# Design review: a minibinder for a Bacteroidota kinase-domain protein

## The starting design

The starting design was a helical minibinder of 71 residues, and the prediction could not place it on its target with any confidence. That target was a phosphoribulokinase/uridine kinase domain-containing protein from a Bacteroidota bacterium, possibly a single domain of it.

Target sequence: MIIGIGGVSRAGKTSLAKKIMEYFPGKKKVILHQDDYINAGFDIPQINNRIDWEVPESIDFPRLKYDFKWLSENVDIVILEGIFAFFDEEINKMYDKKIFVDIGYKDFINRKLMDKRWGYEPLWYIYHIWDNYQKHREDILKMDDIFINDENNPKTETQIKDFLLH

Starting binder sequence: MSEEEDALEFISRLPPRLRKEAEKAIKKGYLNDPAEFIDVLVNDGGFSSATAVRWYRKLLKFVEEKKRARQ

Backbone model:
Amino acid sequence: MIIGIGGVSRAGKTSLAKKIMEYFPGKKKVILHQDDYINAGFDIPQINNRIDWEVPESIDFPRLKYDFKWLSENVDIVILEGIFAFFDEEINKMYDKKIFVDIGYKDFINRKLMDKRWGYEPLWYIYHIWDNYQKHREDILKMDDIFINDENNPKTETQIKDFLLH
Amino acid sequence: MSEEEDALEFISRLPPRLRKEAEKAIKKGYLNDPAEFIDVLVNDGGFSSATAVRWYRKLLKFVEEKKRARQ
């Protein structure tokens, strides 16, 4: 089974991926993190003298596609999670199940202000992340056979489990 | 086991930190368990998932080639 998880930075994609791994006991399972497939910073476009991580050029898609394809043939379950999980048409055709982790503006801002993994992020860049997320969100909401995860829904875990197992 | 010996030969030439964690996975019997092998490299070794997949795939290729050379 090949699962894609999309969403903005800090939406909870990694936590959801780890939880989903628990739904398939006894299966050979791997999570592939798209953020581990980054190009060198000098190969990525800049915005206001800062590397723009919010463009597809930040991701080494050729290497990601090769490793993802290899894993899909060598394990029972592979999960690909990332902000650009649904950008590549070839990868999109491989997914059996697609999940999008949707998050509201207030929750996003609060999580980004508390997030120190990437060092200091100025407010204009946090807004830039949100603006790009809104553009991707519009296209993703039009996709067929995608589950929209809302963390504010108390039934969301049961609904995800039903979506993946049926 | 001959596959384990081939795997230990391959990793003997890796950088010390990567070799240590790969040896740990081999000694745990994970050579033919991609999920557990990659988990050791990522979660115990602190390597990226990309690095773990790349080196595990190279390791398997080496072991397969050594096995075929004996036939």
């Amino acid at each position: 089974m090949i699962i894609g998880i999309g969403g903005v930075s800090r939406a909870g994609k990694t936590s959801l991926a780890k939880k989903i791994m628990e739904y398939f006991p006894g299966k050979k399972k791997v999570i592939l993190h798209q953020d581990d497939y980054i190009n060198a910073g000098f190969d990525i476009p800049q915005i206001n003298n800062r590397i723009d991580w919010e463009v597809p050029e930040s991701i080494d898609f050729p290497r990601l596609k090769y490793d993802f394809k290899w894993l899909s043939e060598n394990v029972d379950i592979v999960i690909l999670e990332g902000i650009f999980a649904f950008f590549d048409e070839e990868i999109n055709k491989m997914y059996d199940k697609k999940i999008f982790v949707d998050i509201g503006y207030k929750d996003f801002i609060n999580r980004k202000l508390m997030d120190k993994r990437w060092g200091y992020e100025p407010l204009w860049y946090i807004y830039h992340i949100w603006d790009n997320y809104q553009k991707h969100r519009e296209d993703i909401l039009k996709m067929d056979d995608i589950f929209i995860n809302d963390e504010n829904n108390p039934k969301t875990e049961t609904q995800i489990k039903d979506f993946l197992l049926h | 086991m001959s596959e384990e010996e081939d795997a230990l030969e391959f990793i003997s030439r890796l950088p010390p930190r990567l070799r240590k964690e790969a040896e740990k996975a081999i000694k745990k019997g994970y050579l033919n368990d991609p999920a557990e092998f990659i988990d050791v490299l990522v979660n115990d070794g602190g390597f990226s998932s990309a690095t773990a997949v790349r080196w595990y795939r190279k390791l398997l290729k080496f072991v397969e080639e050594k096995k075929r050379a004996r036939q």

All structures and effects here were computed rather than measured, by comparing how well the predicted interfaces scored. Each step mutated the template, meaning the best binder up to that point, and was judged against it.

## Positions in binder helices 3 and 4

Step 1 introduced p.Val53Glu in helix 4, where the valine had no assignable contacts because the template's position was uncertain. The mutation was disfavored by the calculation. The variant was not reliably placed either, so contacts could not explain the loss, and the valine stayed.

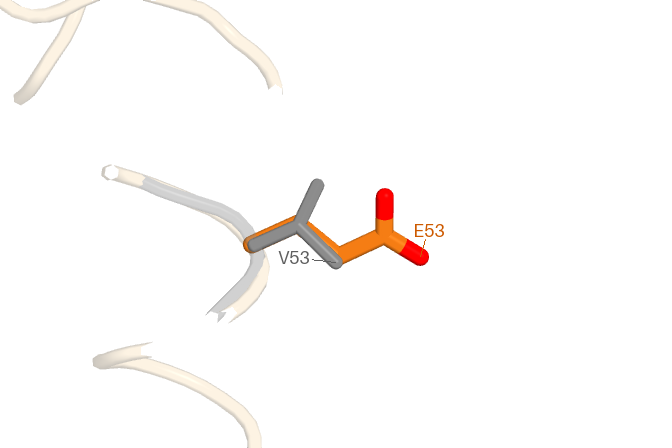
Close-up of p.Val53Glu with the old binder laid onto the new pose, the old side chain gray and the new one orange; target residues, blue in these views, are too distant to be drawn. In every panel, a dashed line is a polar contact in that particular model; a bond that most other predictions lack is treated as absent in the text.

Step 2 combined p.Pro34Ala in helix 3 with p.Ser49Thr in helix 4, neither position having a known partner on the target. Predicted affinity was essentially unchanged. The binding mode remained unresolved, and neither mutation was kept.

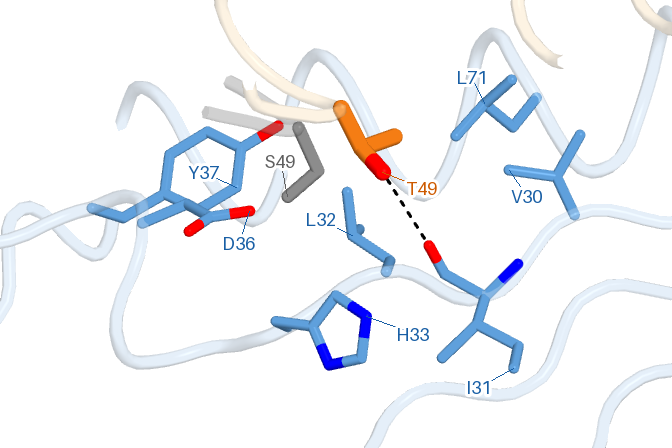
Close-up of p.Ser49Thr with target residues Val30 to His33, Asp36, Tyr37 and Leu71.

In step 3, p.Arg57Glu reversed the charge of a helix 4 residue whose contacts were likewise unknown. Predicted affinity decreased, and the mutation was discarded. A positive charge may have suited this position better, although there was still no dependable pose to show why.

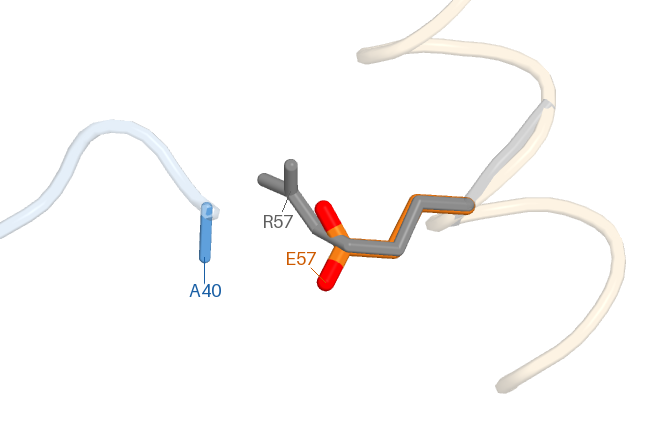
Close-up of p.Arg57Glu with the old binder laid onto the new pose, showing the target's Ala40.

Step 4 tried p.Ser49Ile, exchanging a small hydroxyl side chain, still without a defined partner, for a branched hydrocarbon. The calculation disfavored it, and the serine remained. No trustworthy contacts emerged, but since threonine had been tolerated as part of step 2, the hydroxyl or a modest size may have mattered.

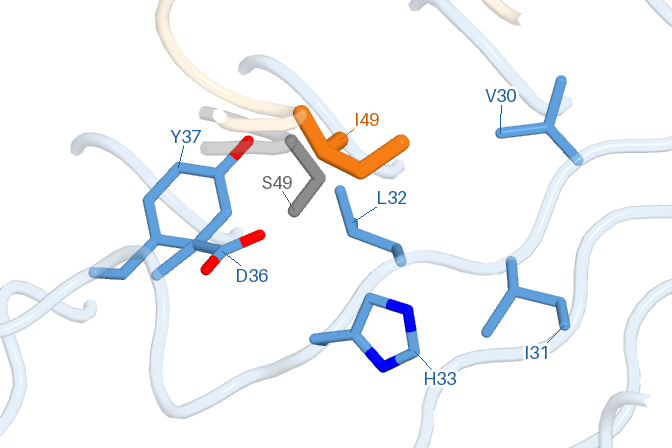
Close-up of p.Ser49Ile with target residues Val30 to His33, Asp36 and Tyr37.

Step 5 put p.Arg54Pro into helix 4, replacing an arginine with no established contacts. The calculation was indifferent, and the template stood. Proline usually strains a helix, but with neither binder placed reliably, the result said little about tolerance for it.

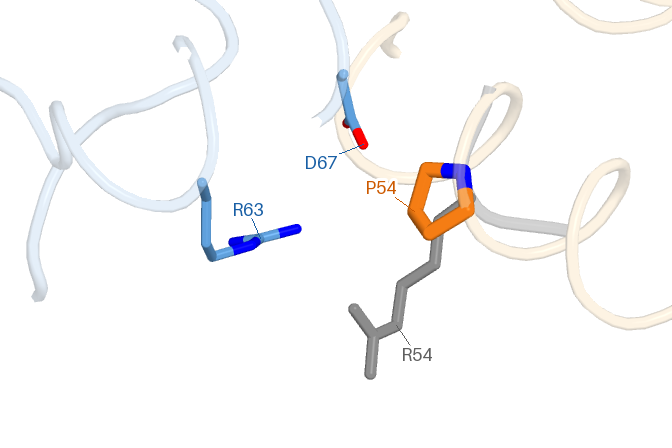
Close-up of p.Arg54Pro with the target's Arg63 and Asp67.

## Further along helix 4

Step 6 paired p.Tyr56Met with p.Lys61Glu, at two more positions whose partners could not be assigned. Predicted affinity increased greatly, and the double mutant became the template. The binder now had a credible pose, with Met56 lying against the target's Trp70 and Glu61 just reaching the target's Tyr66, both on one target helix. Flexible methionine may have fitted the broad indole ring better than a rigid tyrosine, while glutamate offered a hydrogen-bond acceptor near a phenolic hydroxyl. The gain could not be divided between the two mutations.

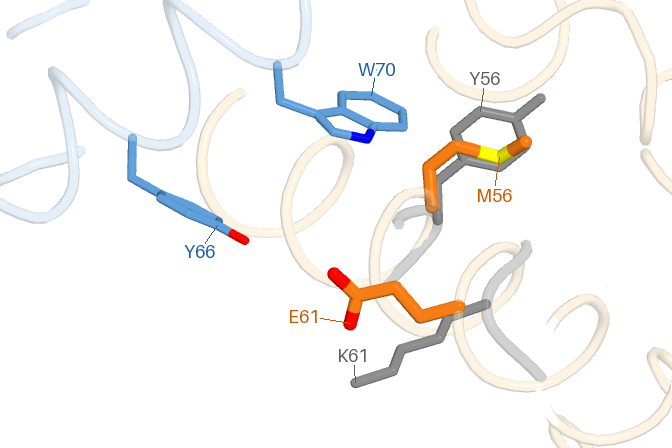
Close-up of p.Tyr56Met and p.Lys61Glu with the target's Tyr66 and Trp70.

Step 7 joined p.Pro34Ala to p.Leu60Arg. The binder's Pro34 had only grazed the target's Trp70, Asn74 and Val75, while its Leu60 rested on Trp70. The pair was favored by the calculation and carried forward. Ala34 and Arg60 both packed against Trp70, although the binder's Val53 lost its contact with that ring. Alanine may have let helix 3 settle closer, and arginine can lay its long chain and charged tip across an aromatic face. Neither mutation was tested alone, and the earlier neutral pair containing Ala34 came from a different template.

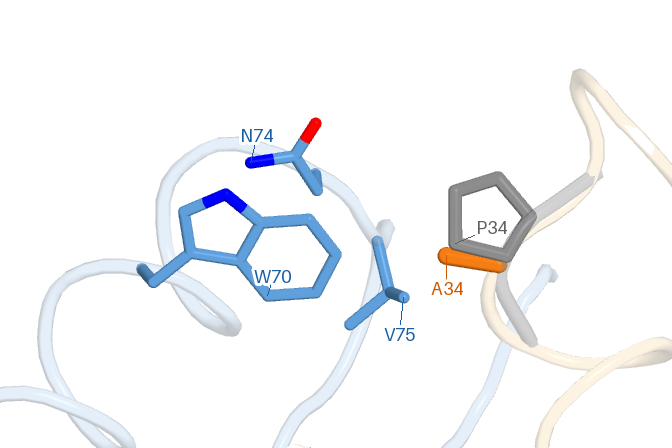
Close-up of p.Pro34Ala with the target's Trp70, Asn74 and Val75.

## The early and middle turns of helix 4

Step 8 made the single mutation p.Arg54Ser, where the arginine had made only glancing contact with the target's Arg63 and Asp67. Predicted affinity increased, and this variant became the template. Ser54 formed hydrogen bonds to both residues. In addition, the backbone of the binder's Ala50 hydrogen-bonded to Arg63, and its Val53 met the target's Leu32. A short polar side chain probably let the helix approach more closely while taking a positive charge away from Arg63. Proline had also removed that charge, without benefit, but it lacked a hydroxyl and was tested before the binder had a settled pose.

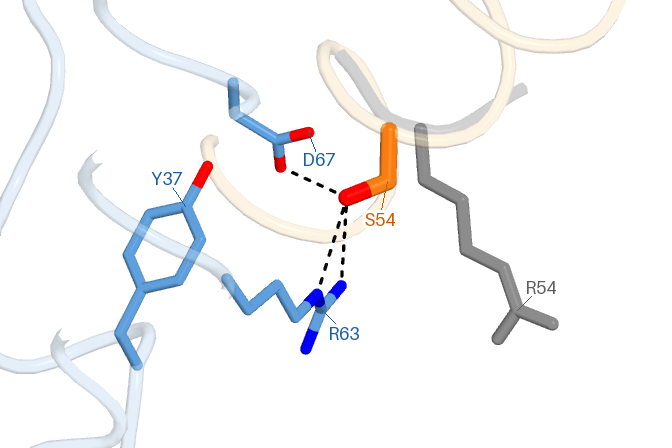
Close-up of p.Arg54Ser with the target's Tyr37, Arg63 and Asp67.

Step 9 combined p.Ala50Ile and p.Arg57Asn. Besides its backbone bond to Arg63, Ala50 had nestled against the target's Asp36 and Tyr37. Arg57 had lain along the target's Tyr66 and Trp70 and formed a salt bridge with Asp67. The calculation strongly disfavored the pair, which was dropped. The pose became uncertain, perhaps because isoleucine crowded a close approach, because asparagine was too short and uncharged to replace arginine, or both.

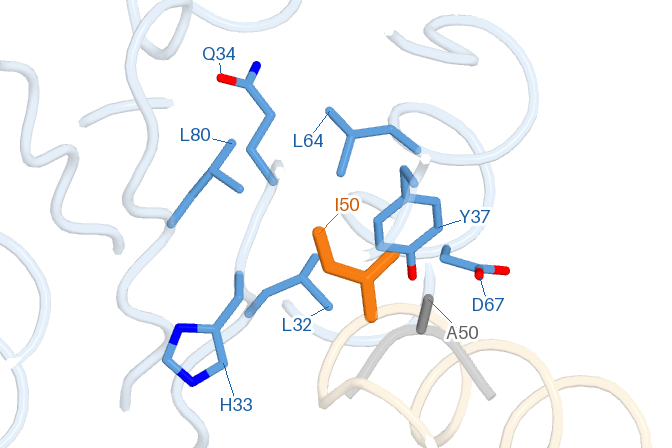
Close-up of p.Ala50Ile with the variant laid onto the earlier design's pose, among target residues including Leu32, His33, Tyr37 and Asp67.

Step 10 tested p.Arg57Met alone, altering the residue that spanned the target's two aromatic rings and paired with Asp67. Predicted affinity fell sharply, so the arginine was retained. Met57 still touched Tyr66, Asp67 and Trp70, but the salt bridge was gone. The binder's Ser49 and Val53 also came away from the target's Leu32, and Ser54 lost its bond to Arg63. Packing alone was apparently not enough: the charge pair seemed to hold the rest of the helix in position, which also fitted the poor result with glutamate in step 3.

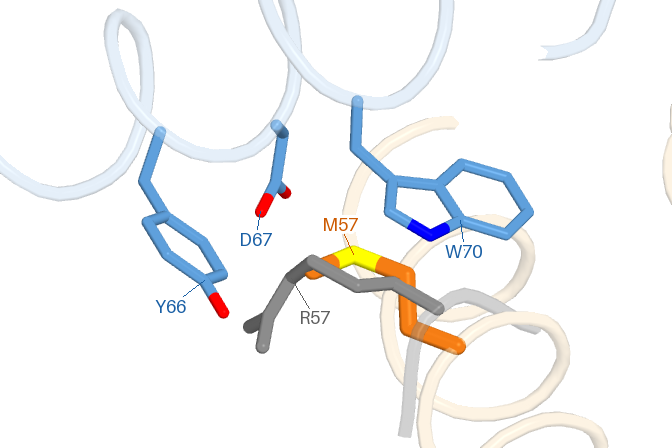
Close-up of p.Arg57Met with the target's Tyr66, Asp67 and Trp70.

## Helix 3, helix 4 and the loop between them

Step 11 introduced p.Asn43Lys in helix 3, at a residue that made no consistent contact with the target. The calculation showed no real preference, and the template was unchanged. The lysine found no lasting partner either, suggesting that this position lay outside the interface.

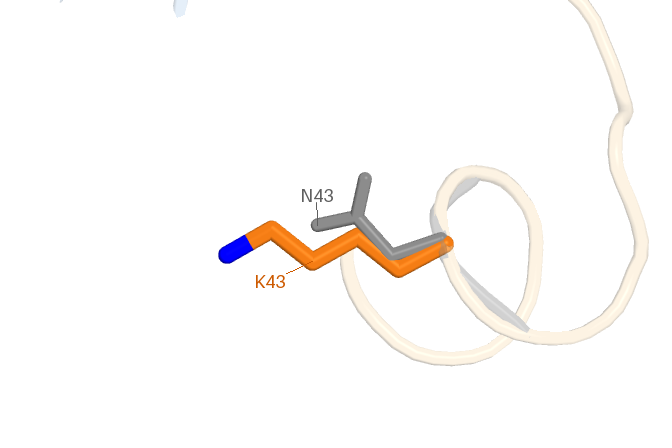
Close-up of p.Asn43Lys, with no target residue near enough to be drawn.

Step 12 brought in p.Ala50Phe and p.Arg57Phe, replacing the alanine beside the target's Asp36 and Tyr37 and the arginine paired with its Asp67. This combination was heavily disfavored by the calculation and set aside. The binder could no longer be placed with confidence. An aromatic ring may have been too large at position 50, but losing Arg57 had already been costly by itself, so the alanine's share remained unknown.

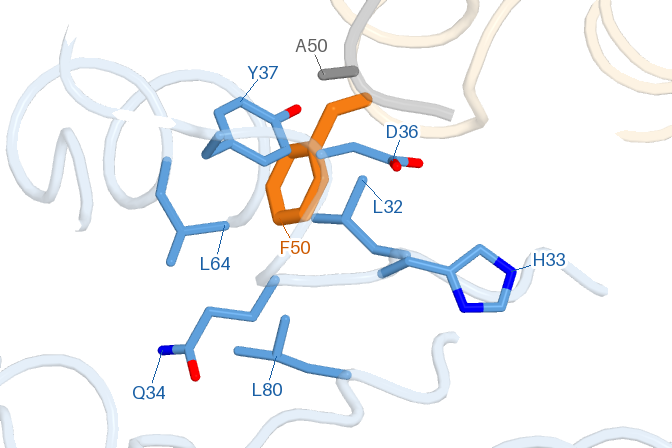
Close-up of p.Ala50Phe with the variant laid onto the earlier design's pose, among target residues including Leu32, His33, Asp36 and Tyr37.

In step 13, p.Ala34Trp accompanied p.Thr51Met. Ala34 had sat against the target's Trp70, whereas Thr51, in helix 4, only brushed Arg63. There was a large decrease in predicted affinity, and neither mutation was kept. No reliable pose survived. Tryptophan might have overfilled a space that had accommodated proline and alanine, though the methionine could also have contributed.

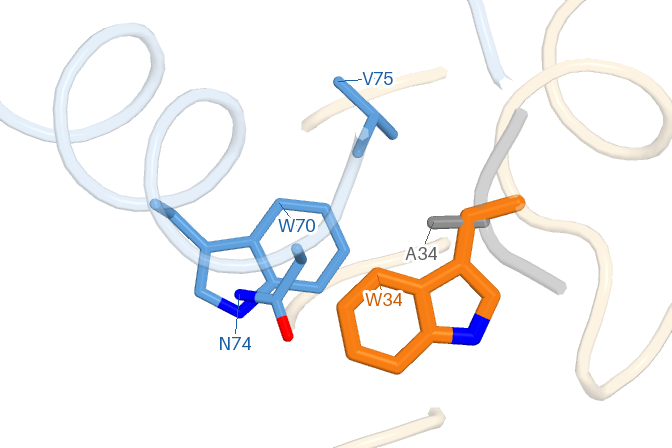
Close-up of p.Ala34Trp with the target's Trp70, Asn74 and Val75.

Step 14 coupled p.Ser49Gly with p.Arg57Gln, again altering the salt-bridging arginine. Ser49 had touched the target's Leu32 and hydrogen-bonded to the backbone of His33 on the same strand, while both its side chain and its backbone bonded to Asp36. The calculation came out strongly against the pair, and the template stayed. The binding mode again became unclear. Glycine lacked the hydroxyl and glutamine the charge, so two polar anchors were probably lost together, and their costs could not be separated.

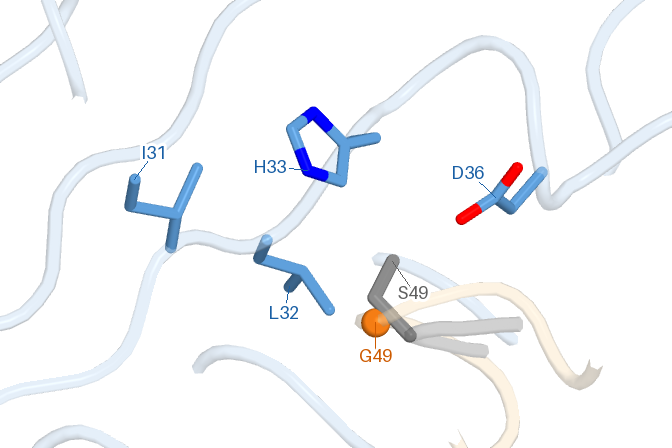
Close-up of p.Ser49Gly with the variant laid onto the earlier design's pose, showing the target's Ile31, Leu32, His33 and Asp36.

Step 15 made p.Ile38Val and p.Ser48Ala. Ile38, in helix 3, had leaned on the target's strand residue Val30, and Ser48, in the loop before helix 4, on Asp36. Predicted affinity decreased steeply, and both mutations were rejected. Val38 scarcely reached Val30, while Ala48 kept its contact with Asp36. The neighboring Ser49 lost its contact with Leu32, its bond to His33 and its side-chain bond to Asp36, bonding instead to the backbone of the target's Ile31. The binder seemed to have slipped along the strand. The shorter hydrophobic side chain could have caused this, as could the loss of a serine that may have capped helix 4.

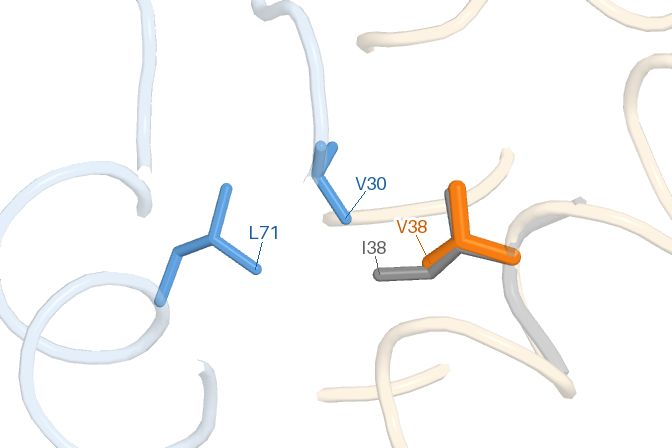
Close-up of p.Ile38Val with the target's Val30 and Leu71.

## Binder helix 1

Step 16 introduced p.Leu8Glu, where the leucine had no persistent contact with the target. The mutation was strongly disfavored by the calculation and was not adopted. Glu8 made no steady contact either, yet the interface shifted. The binder's Ala34 left Trp70, Val53 left Leu32, and Ser54 lost its bond to Asp67. New contacts joined the binder's Asn32 backbone to the target's Lys28, Ala35 to Val75, and Arg60 to Asn74, but did not compensate. Leu8 may have supported the binder's own hydrophobic packing, so that a charge there disturbed the binding helices indirectly.

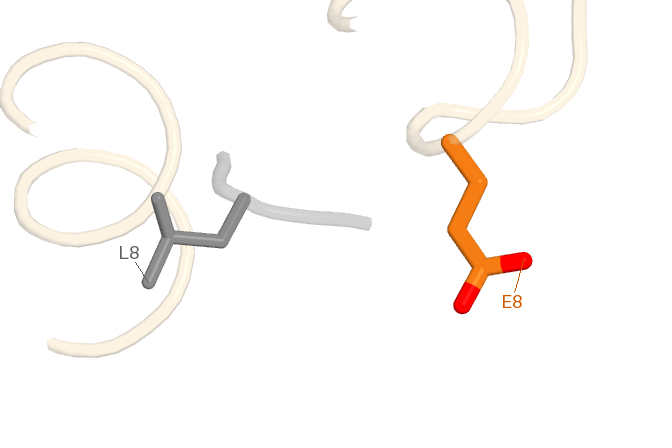
Close-up of p.Leu8Glu with the old binder laid onto the new pose and no target residue near enough to be drawn.

## The whole interface

The best design was the template from step 8, carrying p.Pro34Ala, p.Arg54Ser, p.Tyr56Met, p.Leu60Arg and p.Lys61Glu. Its predicted affinity was far above that of the starting design, and its interface was modelled with confidence.

Final binder sequence: MSEEEDALEFISRLPPRLRKEAEKAIKKGYLNDAAEFIDVLVNDGGFSSATAVSWMRKLREFVEEKKRARQ

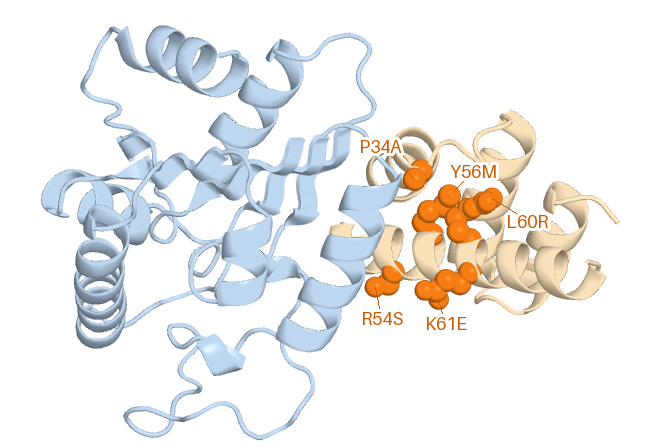
The whole final complex, with the target pale blue, the binder pale orange and the side chains that differ from the start as orange spheres.

On the target helix bearing Arg63, Tyr66, Asp67 and Trp70, the predictions favored aromatic packing combined with well-placed polar groups. The clearest requirements were arginine at binder position 57, whose salt bridge to Asp67 methionine could not replace, and a small hydrogen-bonding residue at 54, facing Arg63 and Asp67. Ala34, Met56 and Arg60 surrounded Trp70, and Glu61 hydrogen-bonded to Tyr66 in the final model, although these mutations were only ever favored in pairs.

Along the target's strand and the residues flanking it, the predictions favored keeping the original side chains. The binder's Ser49 supplied a hydroxyl for His33 and Asp36, with Ser48 and a small Ala50 beside it. Hydrophobic Val53 reached Leu32, Asp67 and Leu71, and Ile38 covered Val30. The binder's Asp33 formed a salt bridge with the target's Lys28, with Ala35 alongside, though neither was mutated.

The predictions argued against losing the positive charge at 57, placing isoleucine at 49, and putting glutamate at 53 or at the non-contacting position 8. On the weaker evidence of paired mutations, they also argued against adding bulk at 34 or 50 and against trimming 38 and 48 together.